The target is a bacterial four helix bundle protein.

Target sequence: MSSEFNRCDLRDRTTAFAIQVVHLYGSLPIKDRYDIQVAGKQIIRSGTSVAANYRKASRARSKADFISKIDICTQEADETLLWLEVLSKGCKLDLKEIKPLKQEANELIAIFVTMSKKSKD

Starting minibinder sequence: DDDDDDDDDDERFEFDLKLLEELVIAFILFLDELADDADDDDDDDDDDDDDDEDFDENDADLMDEAQDELIDAIIEIRLKAQ

Computed backbone of the complex, before any changes:
């Protein structure tokens, strides 16, 4: 299991996650729906931040900095879950893209938590 | 009220979706290019002590700026498509 934690695989997975978030955003019915527009902007930011902070982690020069950036990846993936919940339950959207994104966000969180724990000892 | 707008949205929506995807891919390629240039970190041979805010700050600023530009572009394109 842990042998699959190589950095290239997570670079690809965080990239795919950001693309999936943008695909969801492109599907949002934002016309005259300010609540959807606000949630959509937030989910773009949090979803792309996962990939961006993973790249910052790959540049970390100390263990503490690496752990900090990985924990930010966890926070941003969790915030993406929040905005998915807002879109589905608050804005009442039934979009096919939401469920796979929730599942992938949860999987990424589990990986990041494991990476953070392993780096702490 | 806005019947005329609905007829064209399908074609524009699909075009904008591909553009959004291309923007994300370009952003990711830029981040990967910064990481590949980080192979130059081997040339950073004097800072083993490393508190290293210096090195990370330049790349982190470039990444943050690129992300802000990406987000702004995505939102603007999507607003045009409505």
């Amino acid at each position: 299991m842990s042998s699959e934690f190589n950095r290239c695989d997570l670079r690809d997975r965080t990239t795919a996650f950001a693309i999936q978030v943008v695909h969801l955003y492109g599907s949002l019915p934002i016309k005259d729906r300010y609540d959807i527009q606000v949630a959509g902007k937030q989910i773009i930011r949090s979803g792309t931040s996962v990939a961006a902070n993973y790249r910052k982690a790959s540049r970390a020069r100390s263990k503490a900095d690496f752990i900090s950036k990985i924990d930010i990846c966890t926070q941003e993936a969790d915030e993406t879950l929040l905005w998915l919940e807002v879109l589905s339950k608050g804005c009442k959207l039934d979009l096919k893209e939401i469920k796979p994104l929730k599942q992938e966000a949860n999987e990424l969180i589990a990986i990041f938590v494991t990476m953070s724990k392993k780096s702490k000892d | 009220d806005d019947d005329d707008d609905d007829d064209d949205d399908d074609e524009r929506f699909e075009f904008d979706l591909k553009l959004l995807e291309e923007l994300v891919i370009a952003f990711i390629l830029f981040l990967d290019e910064l990481a590949d240039d980080a192979d130059d970190d081997d040339d950073d041979d004097d800072d083993d002590d490393d508190d290293d805010e210096d090195f990370d700050e330049n790349d982190a600023d470039l990444m943050d700026e690129a992300q802000d530009e990406l987000i702004d572009a995505i939102i603007e394109i999507r607003l045009k498509a409505q």

All structures and binding outcomes here are computed predictions, with no measurements behind them.

The first trial gives the binder leucine in place of Ile28, isoleucine in place of Ala35 and leucine in place of Asp42. In its first helix, Ile28 touches target Thr15, Ala35 touches target Arg59, and Asp42 has no steady partner. After these substitutions, predicted affinity is higher. Leu28 additionally reaches target Ala51 and Arg55, Ile35 spans target Arg55, Lys56 and Arg59, and Leu42 meets target Arg61. Together they probably cover more of the basic side chains' hydrocarbon stems. This design becomes the template, the best so far and the basis for further substitutions.

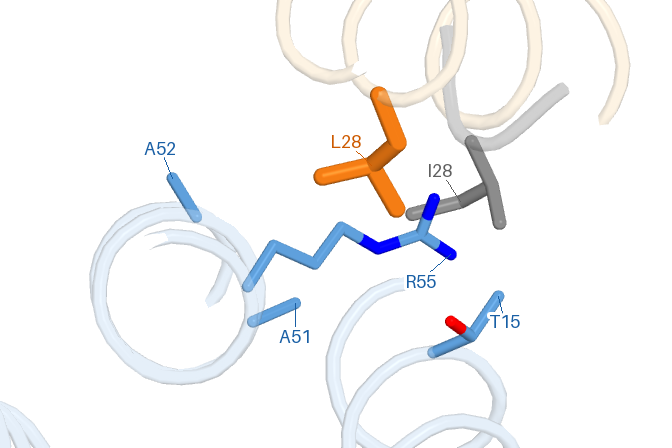
Leucine in place of Ile28 near target Thr15, Ala51 and Arg55, with the old side chain gray, the new orange and target residues blue. In every panel, a dashed line is a polar contact in that particular model; the discussion ignores those that don't recur across predictions.

The next trial puts alanine in place of Ile71, a second-helix residue resting against target Lys41, Ile44 and Arg45. The predicted effect is strongly unfavorable for binding. No reliable bound arrangement emerges, perhaps because a methyl group cannot fill isoleucine's space.

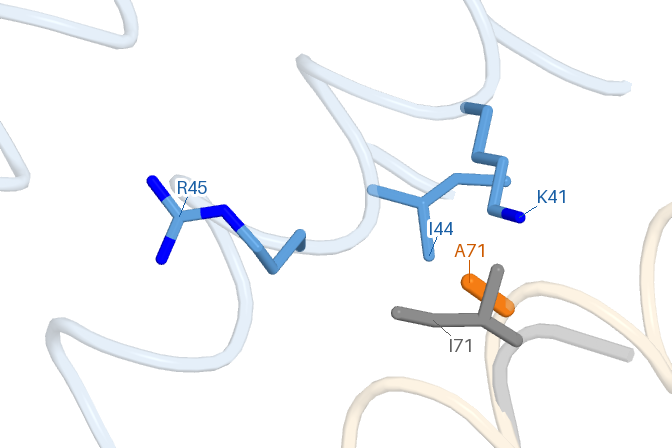
Alanine in place of Ile71, beside target Lys41, Ile44 and Arg45.

Arginine in place of Leu28 alters the contact with target Thr15, Ala51 and Arg55. Against the template, the computed outcome is a large loss. The binder's placement becomes uncertain; a positive charge plausibly suits neither the nonpolar contact nor the neighboring target arginines.

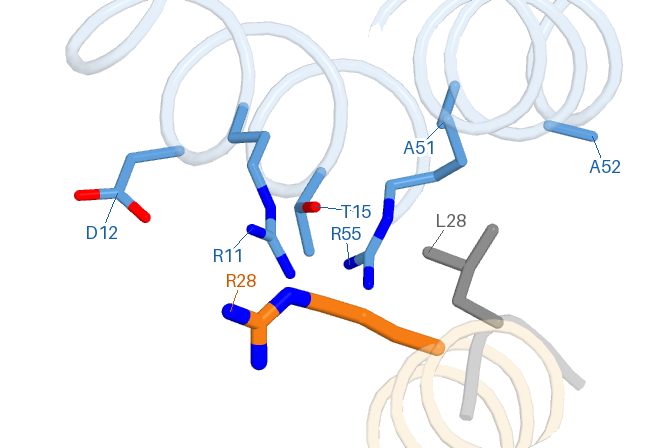
Arginine in place of Leu28, near target Arg11, Thr15 and Arg55.

One trial combines tyrosine in place of Val24, glutamine in place of Asp32 and tryptophan in place of Asp59. Val24 touches target Ile19 and Val22, Asp32 forms salt bridges to target Arg11, Arg55 and Arg59, and Asp59 grazes target Lys56. Checked computationally, this looks like a severe downgrade. No convincing complex forms, and crowding at 24 or lost charge pairing could be responsible.

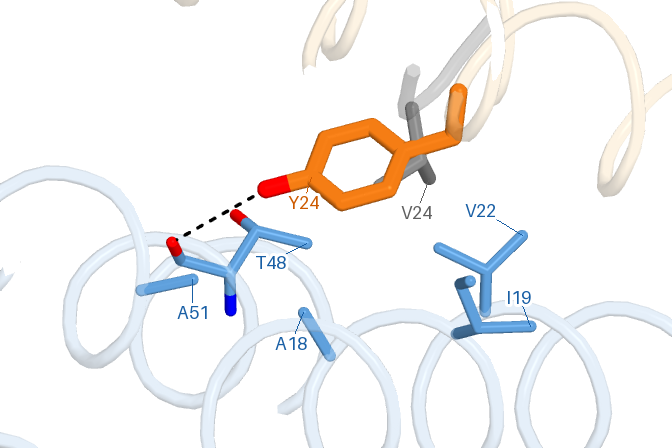
Tyrosine in place of Val24, near target Ile19, Val22 and Thr48.

Glutamate in place of Val24, glycine in place of Leu28 and asparagine in place of Asp32 affect the same face, opposite target Val22, Thr15 and the arginines. They likely make a much looser binder than the template. No dependable contacts emerge, but burying a charge, removing a packing side chain and neutralizing an acid could each be costly.

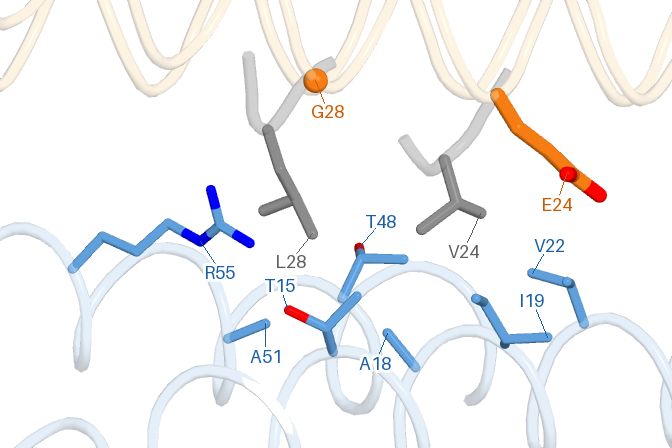
Glutamate and glycine in place of Val24 and Leu28, overlaid on the template's pose near target Thr15, Val22 and Arg55.

Tyrosine in place of Ile71 revisits the contact with target Lys41, Ile44 and Arg45. After this substitution, predicted affinity is far lower, and the binder cannot be placed reliably. Since alanine also fares badly, the site seems to need an intermediate size.

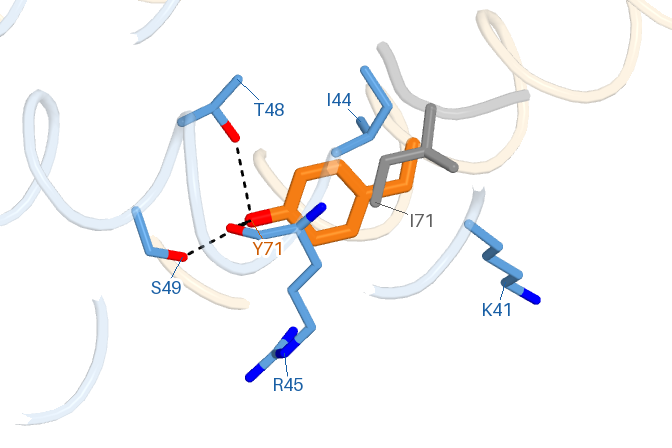
Tyrosine in place of Ile71, beside target Lys41, Ile44 and Arg45.

Next come isoleucine in place of Leu20, valine in place of Ile35 and phenylalanine in place of Leu79. The originals touch target Val22, the basic patch of Arg55, Lys56 and Arg59, and Ile30, respectively. The modelled effect on binding is unfavorable. Ile20 keeps its partner and Phe79 adds target Gln37, but Val35 retains only target Arg59. Reduced coverage of the patch may contribute.

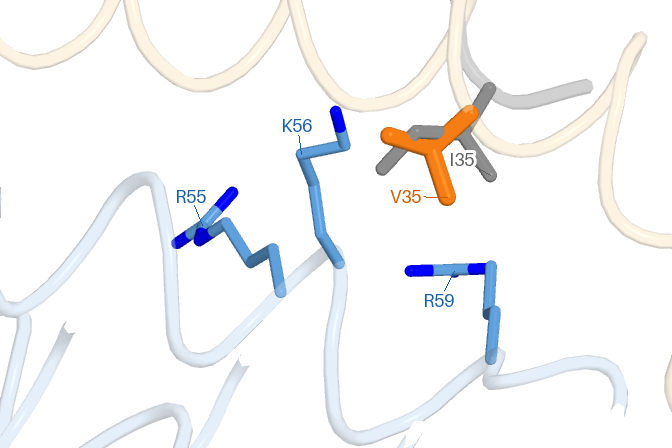
Valine in place of Ile35, beside target Arg55, Lys56 and Arg59.

Methionine in place of Ile25 accompanies tryptophan in place of both Ile74 and Gln82. Ile25 touches target Ile19, Ile74 lies against target Val22, Tyr25 and Ile44, and Gln82 meets target Lys31. Relative to the template, the predicted outcome is a heavy loss. No trustworthy complex results; tryptophan may be too bulky at 74, though its effect is not isolated.

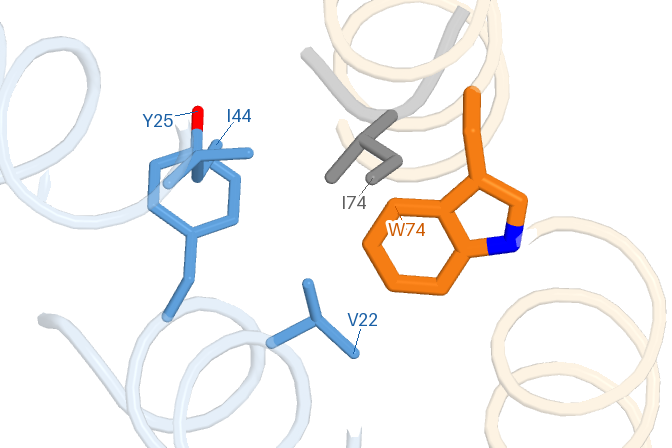
Tryptophan in place of Ile74, overlaid on the template's pose near target Val22, Tyr25 and Ile44.

The second helix then receives glutamate in place of Met63, tyrosine in place of Gln67 and aspartate in place of Ile71. Met63 touches target Lys56, Gln67 hydrogen-bonds to target Thr48, Ser49 and the Arg45 backbone, and Ile71 covers target Ile44 and its neighbors. In silico, this looks like a major downgrade, with no settled binding mode. Nearby positive charges apparently cannot compensate for the combined disruption.

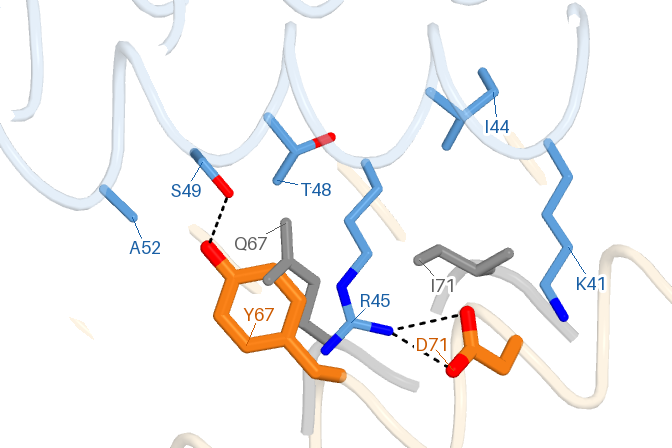
Tyrosine and aspartate in place of Gln67 and Ile71, near target Ile44, Arg45 and Thr48.

Isoleucine in place of Met63, tyrosine in place of Gln67 and tryptophan in place of Gln82 change residues facing target Lys56, Thr48 and Lys31. They likely make the binder far looser. All three keep their partners, and Tyr67 still forms hydrogen bonds, but binder Phe27, Leu70 and Ile71 lose contact with target Ala52, Thr48 and Lys41, respectively. The tyrosine ring may wedge the surfaces apart.

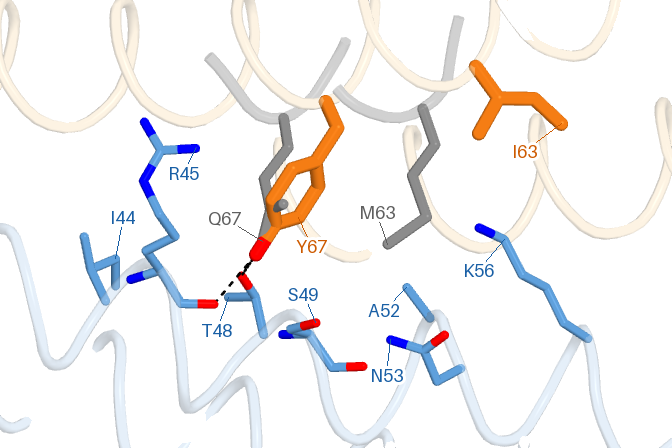
Tyrosine and isoleucine in place of Gln67 and Met63, near target Thr48, Ser49 and Lys56.

Methionine in place of Gln82 changes only the binder's last residue, beside target Lys31. Afterward, predicted affinity is about the same, and the template stays. Met82 adds target Ile30, but a contact at a presumably mobile terminus may be worth little.

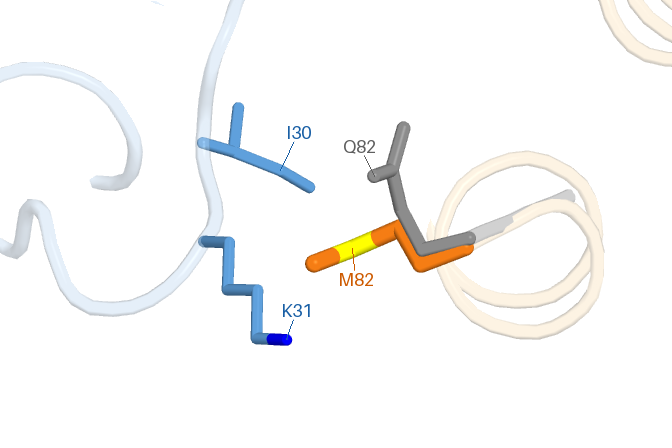
Methionine in place of Gln82, beside target Ile30 and Lys31.

Another trial puts tyrosine in place of Ile25, glutamate in place of Asp32 and tryptophan in place of Leu70. Their target partners are Ile19, the arginine cluster and Thr48, respectively. The computed effect on binding is very unfavorable. The complex is left undefined; because charge is conserved and every side chain grows, crowding is a reasonable suspect.

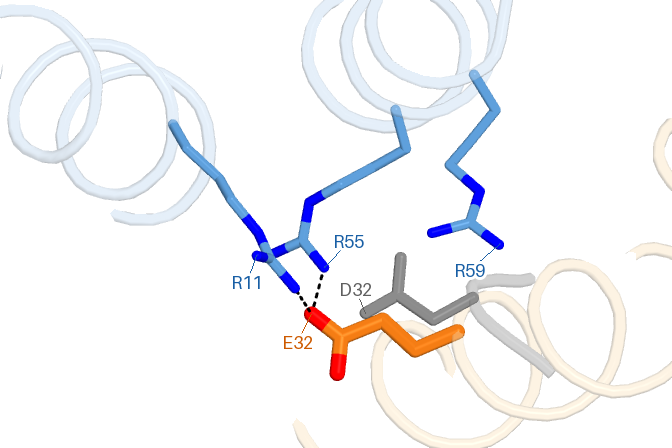
Glutamate in place of Asp32, among target Arg11, Arg55 and Arg59.

Methionine in place of Leu70, which touches target Thr48, is tried alone. Against the template, the predicted outcome is a gain. Met70 keeps that contact, binder Val24 also reaches the threonine, and binder Gln82 adds target Ile30. A flexible, unbranched chain may let the helices settle closer. This design becomes the template.

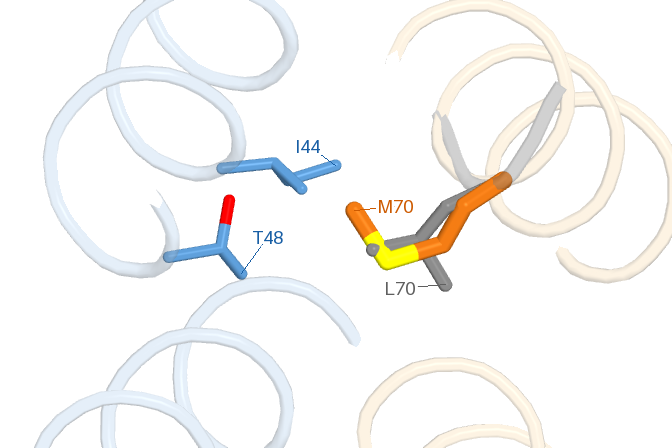
Methionine in place of Leu70, beside target Ile44 and Thr48.

Glutamate in place of Val24 now joins methionine in place of Ile74 and valine in place of Leu79. Val24 touches target Val22 and Thr48, Ile74 target Tyr25 and Ile44, and Leu79 target Ile30. By computation, this looks like a steep downgrade. The binder shifts: Glu24 hydrogen-bonds to target His23, Met74 trades target Tyr25 for Val22, and Val79 has no steady partner. The carboxylate may be escaping a nonpolar site.

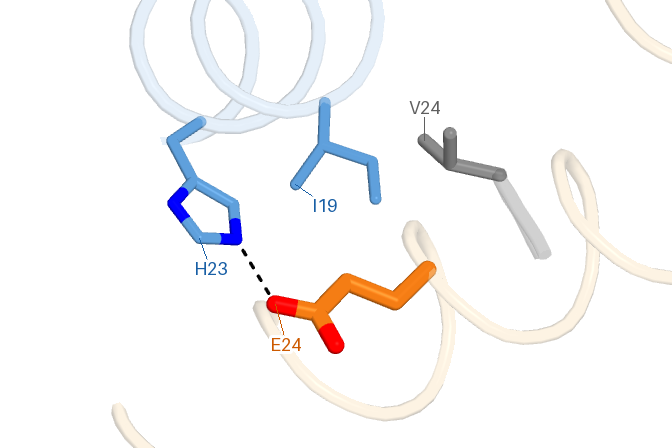
Glutamate in place of Val24 near target Ile19 and His23, with the old binder overlaid on the new pose.

Tyrosine in place of both Leu17 and Phe27 comes with lysine in place of Glu65. Leu17 touches target His23, Phe27 touches target Ala52, and Glu65 makes no lasting contact. These likely make the binder tighter, and all enter the template. Tyr17 extends to target Gly26, Tyr27 keeps its partner, Lys65 stays off the interface, and binder Asp32 regains a salt bridge to target Arg59. Broader packing at 17 may help, though the credit cannot be divided.

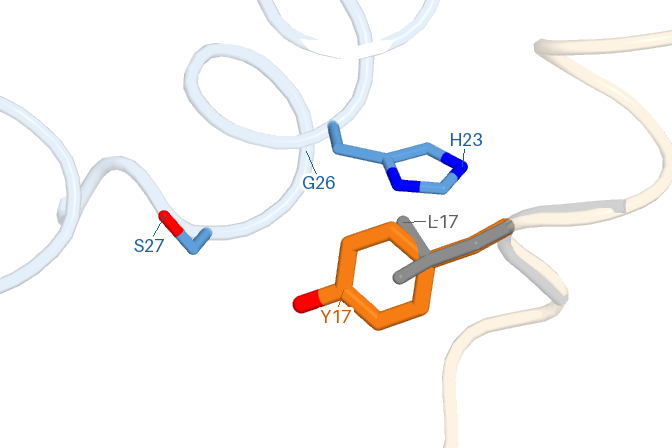
Tyrosine in place of Leu17, beside target His23, Gly26 and Ser27.

Methionine in place of both Leu31 and Ile74 is combined with phenylalanine in place of Ile35. Leu31 touches target Ala52, Ile74 target Tyr25 and Ile44, and Ile35 the basic patch. After these substitutions, modelled affinity is lower. Phe35 keeps the patch, but Met31 only brushes its partner and Met74 again exchanges target Tyr25 for Val22, suggesting a poorer fit.

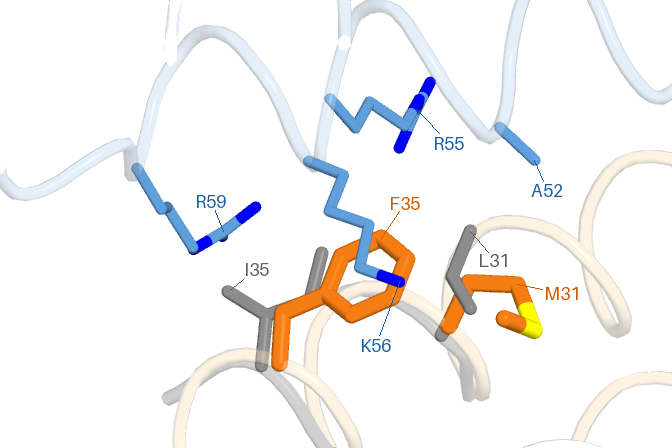
Phenylalanine and methionine in place of Ile35 and Leu31, near target Ala52, Arg55, Lys56 and Arg59.

Aspartate in place of Arg78 changes a residue that lies against target Tyr25, Gly26 and Ile30 and hydrogen-bonds to the target backbone at Gly26 and Leu28. The predicted effect is unfavorable for binding. Asp78 retains only target Tyr25, probably because it is short and cannot donate hydrogen bonds to carbonyls.

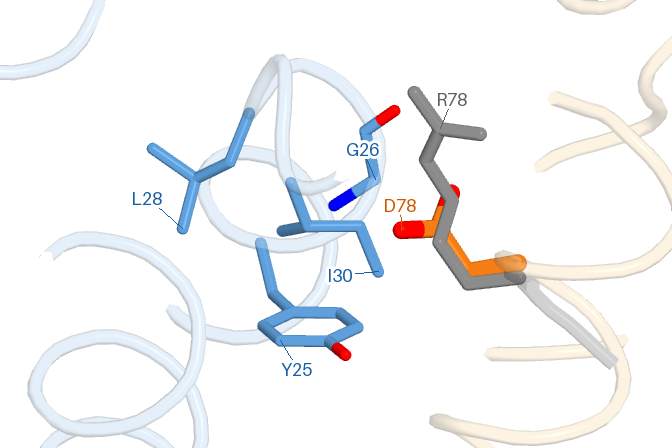
Aspartate in place of Arg78, near target Tyr25, Gly26, Leu28 and Ile30.

Asparagine in place of Arg78 alters those same contacts, alongside methionine in place of Phe15, which has no steady partner, and glycine in place of Met63, which touches target Lys56. Compared with the template, the computed outcome is a wash, and nothing is carried forward. Asn78 bonds to the backbone of target Tyr25 and touches target Ile30, Met15 reaches target Gly26, and Gly63 loses contact. Gains and losses may cancel, with the amide partly standing in for arginine.

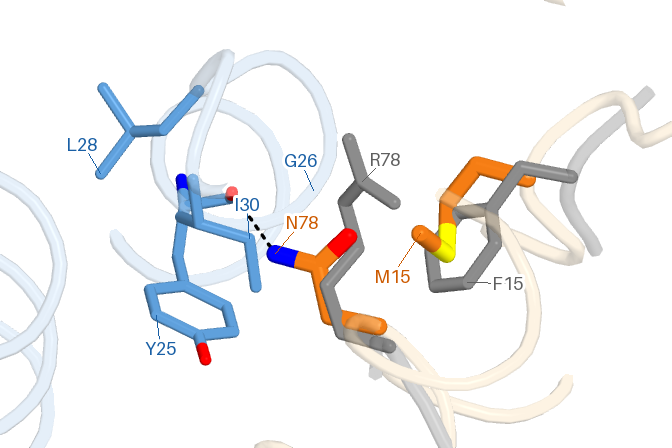
Asparagine and methionine in place of Arg78 and Phe15, near target Tyr25, Gly26 and Ile30.

Aspartate in place of Glu21, valine in place of Ile25 and isoleucine in place of Leu79 follow. Glu21 touches target Ile19 and His23, Ile25 target Ile19, and Leu79 target Ile30. Checked in silico, this looks about even, so the template stands. Asp21 preserves a hydrogen bond to target His23, while Val25 and Ile79 merely skim their partners. New packing elsewhere, including binder Ile75 against target Tyr25, may compensate.

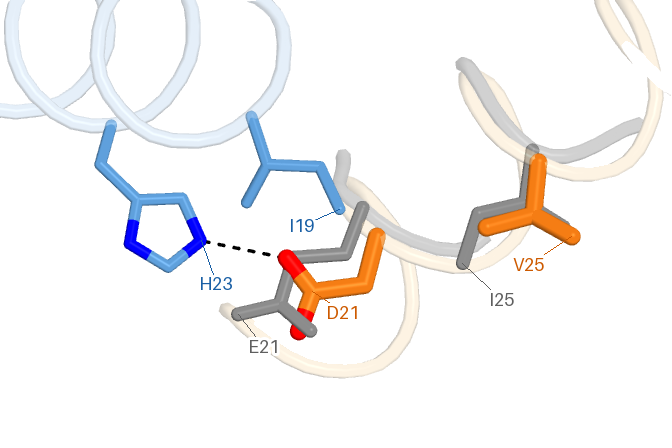
Aspartate and valine in place of Glu21 and Ile25, beside target Ile19 and His23.

The best design overall carries Tyr17, Tyr27, Leu28, Ile35, Leu42, Lys65 and Met70. It is predicted to bind far better than the start, through a confidently modelled interface.

Final sequence: DDDDDDDDDDERFEFDYKLLEELVIAYLLFLDELIDDADDDLDDDDDDDDDDEDFDENDADLMDKAQDEMIDAIIEIRLKAQ

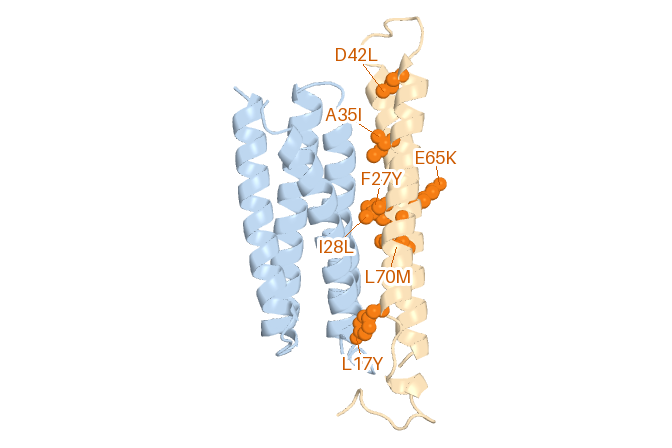
The final complex, with the target pale blue, the binder pale orange and side chains that differ from the start as orange spheres.

For this target, the predictions favor two binder helices presenting closely fitted aliphatic side chains: Val24, Leu28, Leu31 and Ile35 on one, and Met70, Ile71 and Ile74 on the other, with tyrosines accommodated at 17 and 27. Single substitutions make the clearest case for positions 28, 70 and 71. The favored polar groups are Asp32 among the target's arginines, Gln67 beside target Thr48 and Ser49, and a hydrogen-bond donor at 78 for the target backbone, although the first two are varied only in combinations. The predictions disfavor arginine at 28, aspartate at 78, and much smaller or larger residues at 71. Less directly, they also argue against charge at 24 and large aromatic rings at 24, 25, 67, 70 and 74.